A glutamate on an exposed β-strand, with an arginine nearby and a loop aspartate alongside, marked this site on a PaaI family thioesterase. All structures and binding effects described here were predicted computationally, and none was measured.

Target sequence: MTTAARPAPAGYTAVFGETGFNKYVGPVWQSPDKAEFLFDVGDIHLNGGQALHGGMAMALADIVMGCSVRDALEGATAMTISLNCDLIGPARLGDRIRGEATITRRTRSIVFISCALTVEGKPILTATGIWKILGTE

Starting nanobody: QVQLQESGGGLVQPGGSLRLSCIASGRTDSLSRMGWFRQVPGKERTFVSGIELIGDTTYYVNSVKGRFTISRDRAKNTVYLQMNSLKPEDTAVYYCAARPFLSSWRYWGQGTQVTVSS

Co-folded model of the target and the binder:
């Protein structure tokens, strides 16, 4: 039995490219203010216990933080140096995960960023990350 | 608790300019972003521009990129929206908004009217 696709809220746009992993896991929606991300948990994202796979939660954190960094850098590229996640609550089939990230410090070549994922206001993941801005030498 | 006070709205001709100001007071050290939304009567409030209070990264809806500039004066706890090349479709009530860290847009001003007409 397939899960019915939820529509994106008005004004949200897809942030996934049409390549490999991002295409496979399905859409991540981003709000017009660039601050909020939405993701709907489907069958392929579950672990053997019928909850969101921890690896998928971490991948979503990487997507959320990476997109936020790229948005902030408008035109510059950046690469992940460090991603540190605490998996603190479950998500289940059909849940809509809300993600957001905040840049906590930015230097000429480094972005420090934090991230939270929630379902209906309850936290499922917190994370910190470090991105290197390329081409600043 | 955070309170926001907008100013700088008014009537201007197409092609003209206005500068909006928003002064934040109260517990502002918990905020991650400030920004501007606008609302045309009978429609939902929509995002215009935002600024991160750490690092000053700016964001704009596509329809205002290149025409509007958001900035801030850290010492005065004030955020500005410089609106250039104004068009009749920019006519709206403009609201200042603020969001705490890892939260939604929680605090709102009372709004200031911008009218662009010949």
């Amino acid at each position: 039995m397939t899960t019915a696709a939820r529509p994106a809220p008005a004004g949200y746009t897809a942030v996934f490219g049409e390549t490999g992993f991002n295409k496979y896991v399905g859409p991540v929606w981003q709000s017009p203010d660039k601050a909020e991300f939405l993701f709907d948990v489907g069958d392929i994202h579950l672990n053997g216990g019928q909850a969101l796979h921890g690896g998928m939660a971490m991948a979503l954190a990487d997507i959320v933080m990476g997109c936020s960094v790229r948005d902030a850098l408008e035109g510059a590229t950046a690469m992940t140096i460090s991603l540190n996640c605490d998996l603190i609550g479950p998500a289940r089939l059909g849940d809509r995960i809300r993600g957001e990230a905040t840049i906590t410090r930015r230097t000429r070549s480094i972005v420090f960023i934090s991230c939270a994922l929630t379902v209906e206001g309850k936290p499922i993941l917190t994370a910190t990350g470090i991105w290197k801005i390329l081409g600043t030498e | 608790q955070v309170q926001l006070q907008e100013s700088g709205g008014g009537l201007v001709q197409p092609g003209g300019s206005l500068r909006l100001s928003c002064i934040a007071s109260g517990r502002t050290d918990s905020l991650s972003r400030m920004g501007w939304f606008r609302q045309v009567p009978g429609k939902e409030r929509t995002f215009v521009s935002g600024i991160e209070l750490i690092g000053d990264t700016t964001y704009y809806v596509n329809s205002v990129k290149g025409r509007f500039t958001i900035s801030r004066d850290r010492a005065k706890n004030t955020v500005y929206l410089q609106m250039n090349s104004l068009k009749p479709e920019d006519t709206a009530v403009y609201y200042c908004a603020a969001r705490p860290f890892l939260s939604s847009w929680r605090y709102w001003g009372q709004g200031t009217q911008v009218t662009v007409s010949s």

Numbering is sequential along each chain, without an antibody scheme. Initially, the binder's CDR3 formed backbone hydrogen bonds to that glutamate, target Glu100. CDR1 and the framework met the target's Asp33 loop, while CDR2 reached target Ala72 and Thr104. Each variant was compared with the parent, the best design at that point, and all edits refer to the binder.

Arg33Trp/Tyr59Lys was a large predicted downgrade to binding. Binder Arg33 had hydrogen-bonded to the target Asp33 backbone, and Tyr59 had rested against target Lys34. The variant could not be placed reliably, but losing that bond or pairing two lysines could have been responsible.

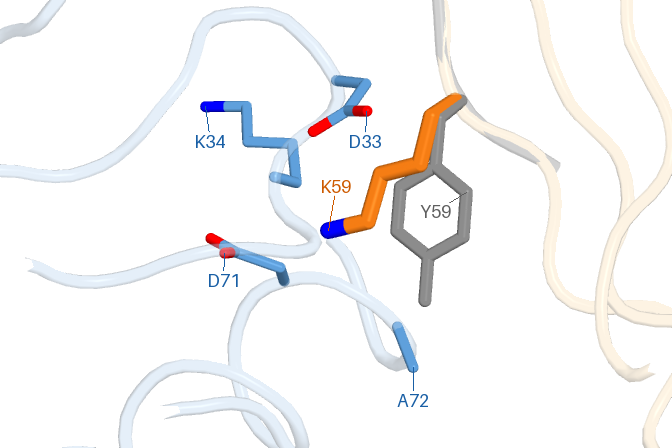
Tyr59Lys overlaid on the parent's pose near target Lys34 and Asp71, with the old side chain gray, the new one orange and target residues blue. Only one of the repeated predictions is pictured each time, with dashes for its possible hydrogen bonds; the description keeps to bonds found in a majority of the models.

When Leu102Trp/Trp105Lys was introduced, predicted binding declined. Binder Leu102 had contacted target Ala116, and Trp105 had both covered and hydrogen-bonded to target Asp33. No dependable pose emerged; lysine may have been a poor substitute for the broad indole despite its complementary charge.

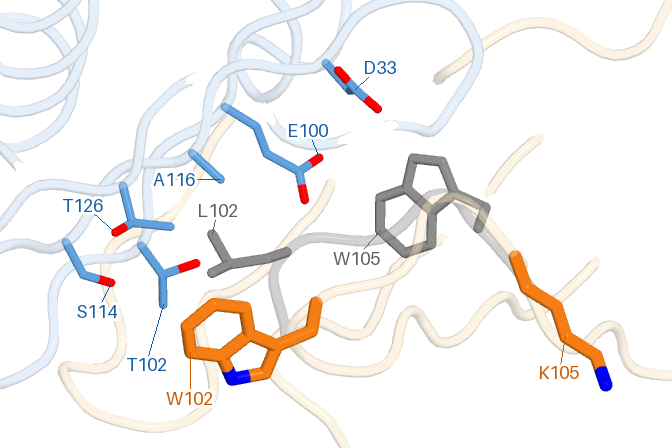
Leu102Trp/Trp105Lys overlaid on the parent's pose near target Asp33, Glu100 and Ala116.

Per the model, Leu102Phe/Ser103Arg probably left recognition intact. Binder Phe102 preserved leucine's contacts, whereas Arg103 lost serine's backbone bond to target Glu100. A new bond from binder Glu52 to the target Ile103 backbone may have compensated. The parent was retained.

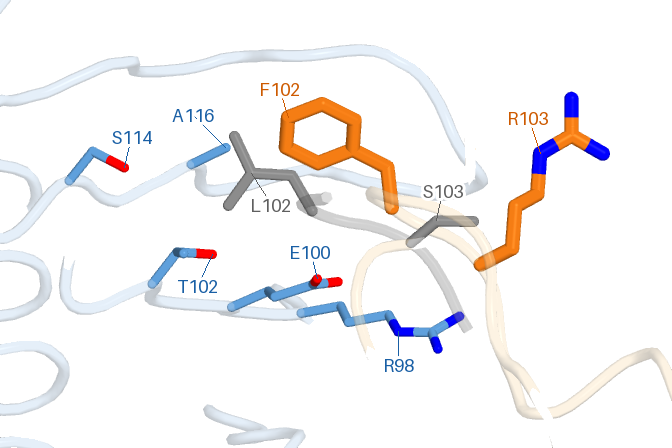
Leu102Phe/Ser103Arg beside target Arg98, Glu100 and Ala116.

With Ser103Glu/Trp105Tyr, the modelled association seemed to deteriorate, and the pose became uncertain. The edits put an acid where serine had bonded to target Glu100, and a smaller ring where tryptophan had covered target Asp33. Either repulsion or reduced coverage was plausible.

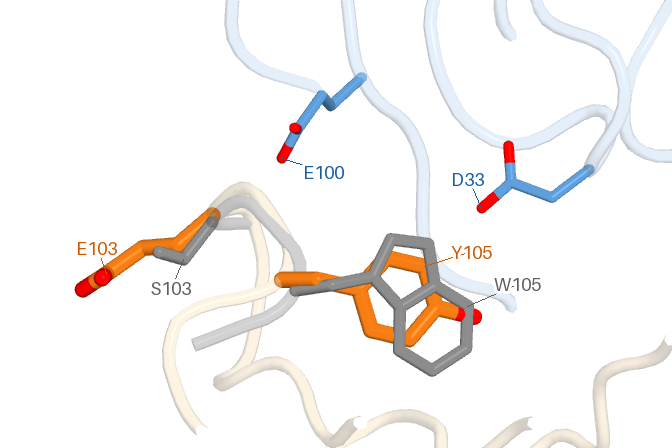
Ser103Glu/Trp105Tyr beside target Asp33 and Glu100.

Were Arg33Thr/Glu52Asp adopted, the target was expected to be held far more weakly. Binder Glu52 had only grazed target Ile103, so threonine's inability to match arginine's reach to the target Asp33 backbone was the likelier cause, although no reliable pose confirmed this.

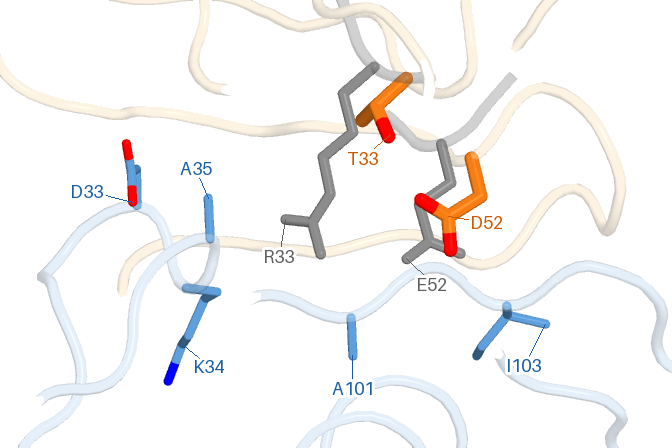
Arg33Thr/Glu52Asp near target Asp33, Ala35 and Ile103.

Gly55Phe/Ser104Asp registered as a large predicted improvement and became the parent. Glycine had made no stable contact, whereas Phe55 lay across target Ile103, Thr104, Arg105 and Arg106, whose nonpolar portions can support a ring. Binder Asp104 turned a glancing contact with target Arg98 into a salt bridge, despite nearby target Glu36. Binder Arg33 also gained a salt bridge to target Glu100. The two edits' contributions could not be separated.

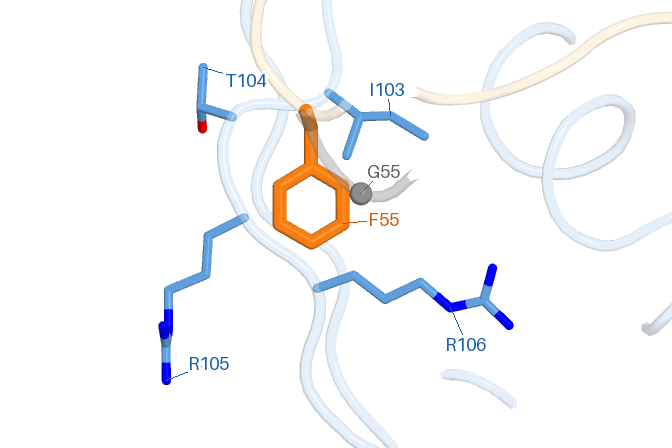
Gly55Phe beside target Ile103, Thr104, Arg105 and Arg106.

Arg33Ser/Tyr59Arg amounted to a severe downgrade in computed binding, with no trustworthy pose. Serine could not reproduce arginine's salt bridge to target Glu100. Binder Tyr59 had contacted target Lys34 and Asp71, and a cation there may have been repelled by the lysine.

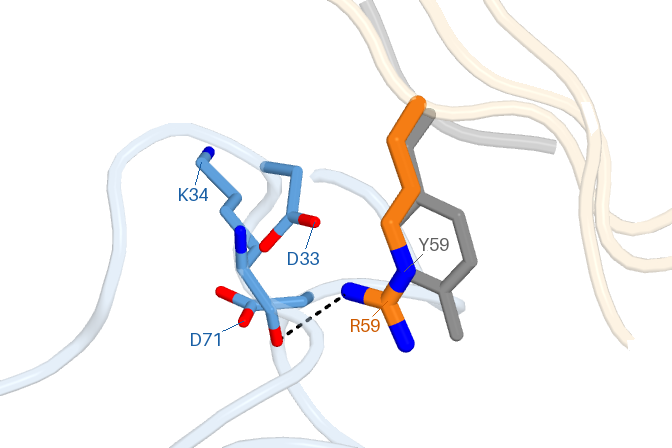
Tyr59Arg overlaid on the parent's pose near target Lys34 and Asp71.

On introduction of Leu102Ser/Asp104Arg, predicted binding fell sharply. Binder Leu102 had covered target Arg98, Gly99, Glu100 and Ala116, while Asp104 had paired with Arg98. The pose was unresolved, but stripping away hydrophobic bulk and bringing like charges together were both credible causes.

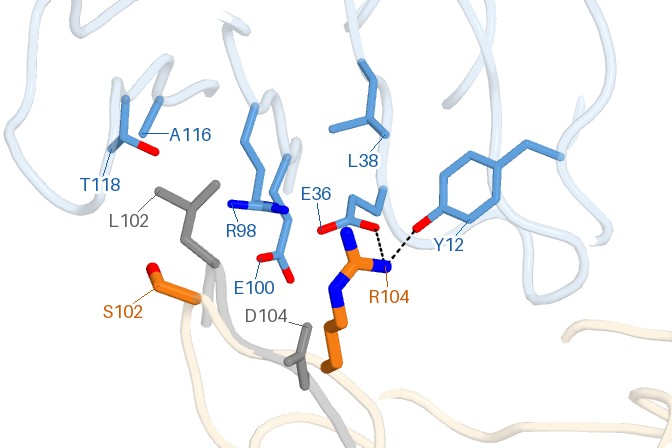
Leu102Ser/Asp104Arg near target Glu36, Arg98, Glu100 and Ala116.

According to the model, Glu52Met/Tyr59Leu probably enhanced recognition, and both edits were carried forward. Binder Met52 extended glutamate's contact with target Thr102 to Ile103, plausibly because an uncharged chain is easier to bury. Leu59 kept target Asp71 and exchanged Lys34 for Ala72. Binder Arg33 gained a bond to the target Ala101 backbone, and Thr57 reached target Ile103.

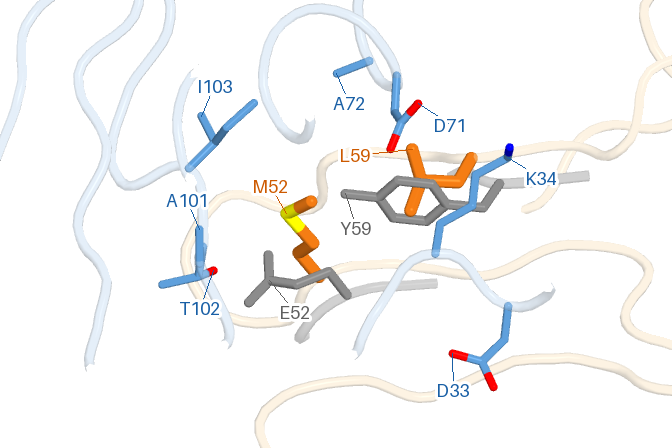
Glu52Met/Tyr59Leu among target Lys34, Asp71, Ala72, Thr102 and Ile103.

With Phe55Leu/Ser103Glu, the predicted association appeared to weaken. Binder Leu55 retained most of phenylalanine's footprint but no longer reached target Arg106. Binder Ser103 had by now been bonded through its backbone to target Arg98, and glutamate scarcely met that residue. Either loss could have mattered.

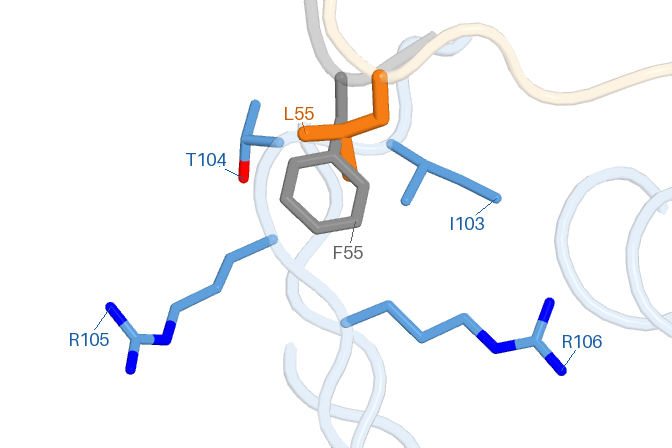
Phe55Leu beside target Ile103, Thr104, Arg105 and Arg106.

Phe101Val/Ser103Gly, if adopted, was expected to loosen the hold on the target greatly. Binder Phe101 had lain on target Glu100 and Ala116, next to Ser103's bond with target Arg98. Without a credible pose, lost ring contact and a more flexible CDR3 remained conjectures.

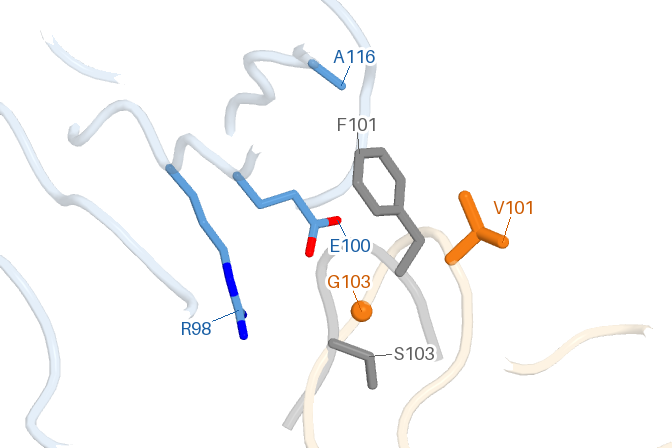
Phe101Val/Ser103Gly near target Arg98, Glu100 and Ala116.

Met52Val/Arg99Asp represented a major predicted regression and gave no settled pose. Binder Arg99 had formed a salt bridge with target Glu100, which aspartate would presumably repel. Valine also lacked methionine's reach toward target Thr102 and Ile103.

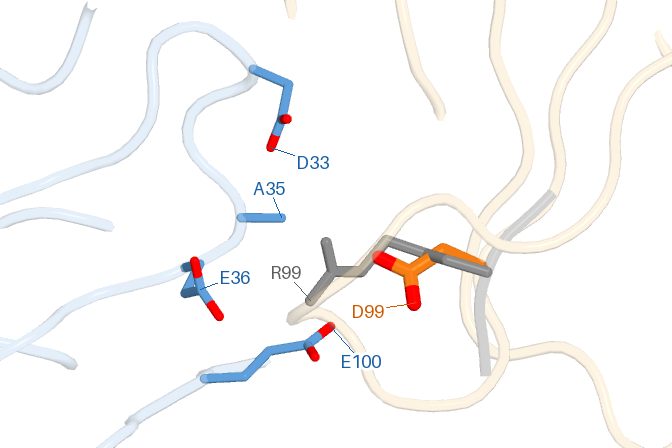
Arg99Asp overlaid on the parent's pose near target Ala35, Glu36 and Glu100.

Thr57Tyr/Phe101Leu counted as a substantial downgrade to modelled binding. The variant's position was uncertain, but tyrosine may have crowded the space where threonine met target Ile103. Leucine, like valine earlier, may have failed to replace the flat ring over target Glu100 and Ala116.

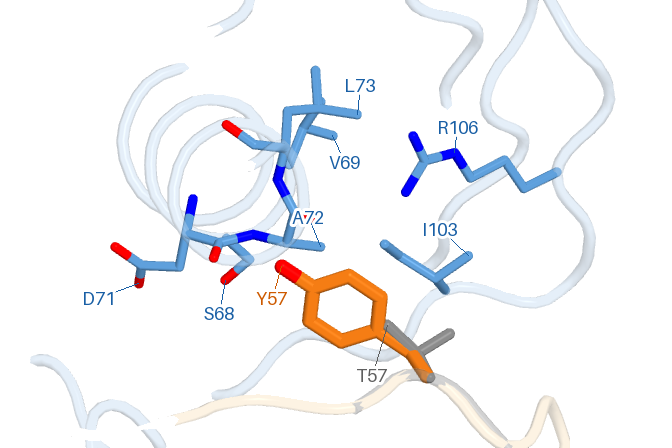
Thr57Tyr overlaid on the parent's pose near target Ala72, Ile103 and Arg106.

When Pro100Gly/Ser103Asn was introduced, predicted binding held steady, and the parent stayed. Binder position 100 remained peripheral, and Asn103 kept the backbone bond to target Arg98. Binder Leu102 gained a backbone bond to Arg98 but left target Ala116, while binder Ser32 lost a bond to target Glu100.

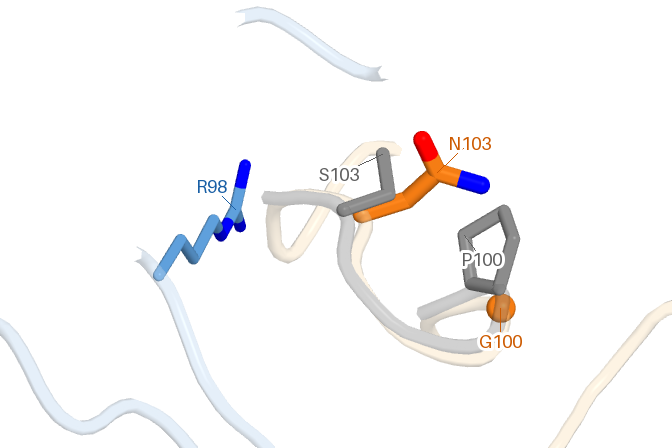
Pro100Gly/Ser103Asn beside target Arg98.

In the model, Leu102Tyr/Ser103Pro probably impaired recognition severely, leaving no reliable pose. Both original residues had made backbone bonds, to target Glu100 and Arg98 respectively. Because phenylalanine had been tolerated at binder position 102, proline, which lacks an amide hydrogen and restricts the backbone, was the stronger suspect.

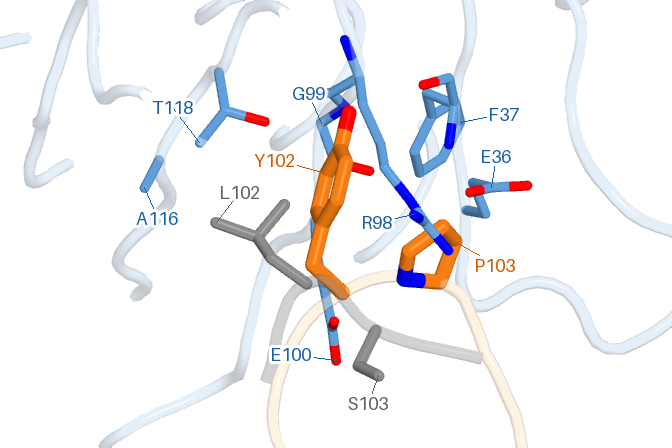
Leu102Tyr/Ser103Pro overlaid on the parent's pose near target Arg98, Glu100 and Ala116.

With Arg99Lys/Leu102Met, the computed association seemed to improve, and both edits were kept. Binder Lys99 preserved the salt bridge to target Glu100 without arginine's close approach to target Arg98, probably easing repulsion. The longer Met102 kept leucine's contacts and added target Thr118. Binder Phe37 reached target Asp33 and Phe101 spread onto target Ala101 and Thr102, although Phe55 left target Ile103 and Ser32 lost its bond to Glu100.

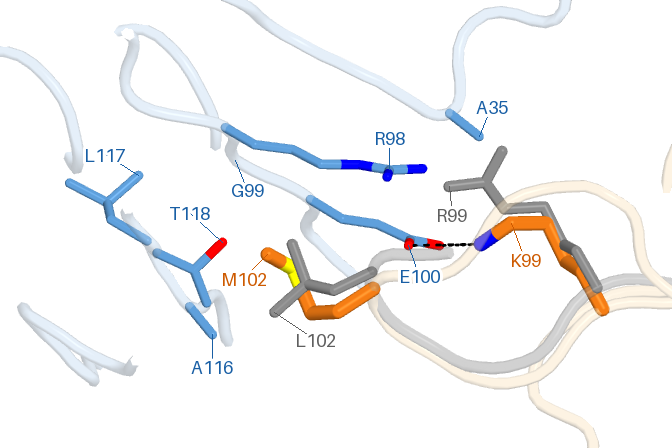
Arg99Lys/Leu102Met among target Arg98, Glu100, Ala116 and Thr118.

This variant, carrying Glu52Met/Gly55Phe/Tyr59Leu/Arg99Lys/Leu102Met/Ser104Asp, was the best overall. It was predicted to bind far better than the starting nanobody, with a confidently modelled interface.

Final sequence: QVQLQESGGGLVQPGGSLRLSCIASGRTDSLSRMGWFRQVPGKERTFVSGIMLIFDTTLYVNSVKGRFTISRDRAKNTVYLQMNSLKPEDTAVYYCAAKPFMSDWRYWGQGTQVTVSS

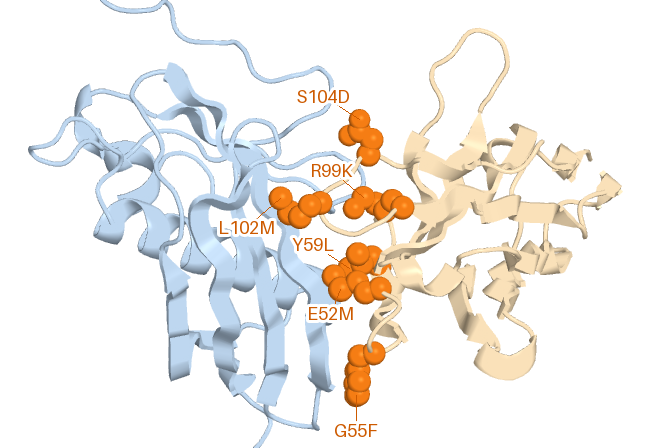
The final complex, with the target pale blue, the binder pale orange and side chains that differ from the start as orange spheres.

Taken together, the predictions favored matching the target strand's charges: binder Arg33 and Lys99 against target Glu100, and binder Asp104 against target Arg98. Around these salt bridges they favored hydrophobic coverage, with binder Phe101 and Met102 over target Ala116, Met52 on target Thr102 and Ile103, Phe55 along target Thr104 to Arg106, and Leu59 beside target Asp71. Binder Trp105 and the framework's Phe37 and Phe47 covered target Asp33, while binder positions 102 and 103 supplied backbone bonds to the strand.

The predictions disfavored variants that replaced binder Arg33, Phe101 or Trp105, reversed the charge at 99 or 104, or placed a cation at 59, a short side chain at 52, tyrosine at 57, serine at 102, or glutamate, glycine or proline at 103. Since every edit was tested in a pair, these preferences remained inferences about the individual positions.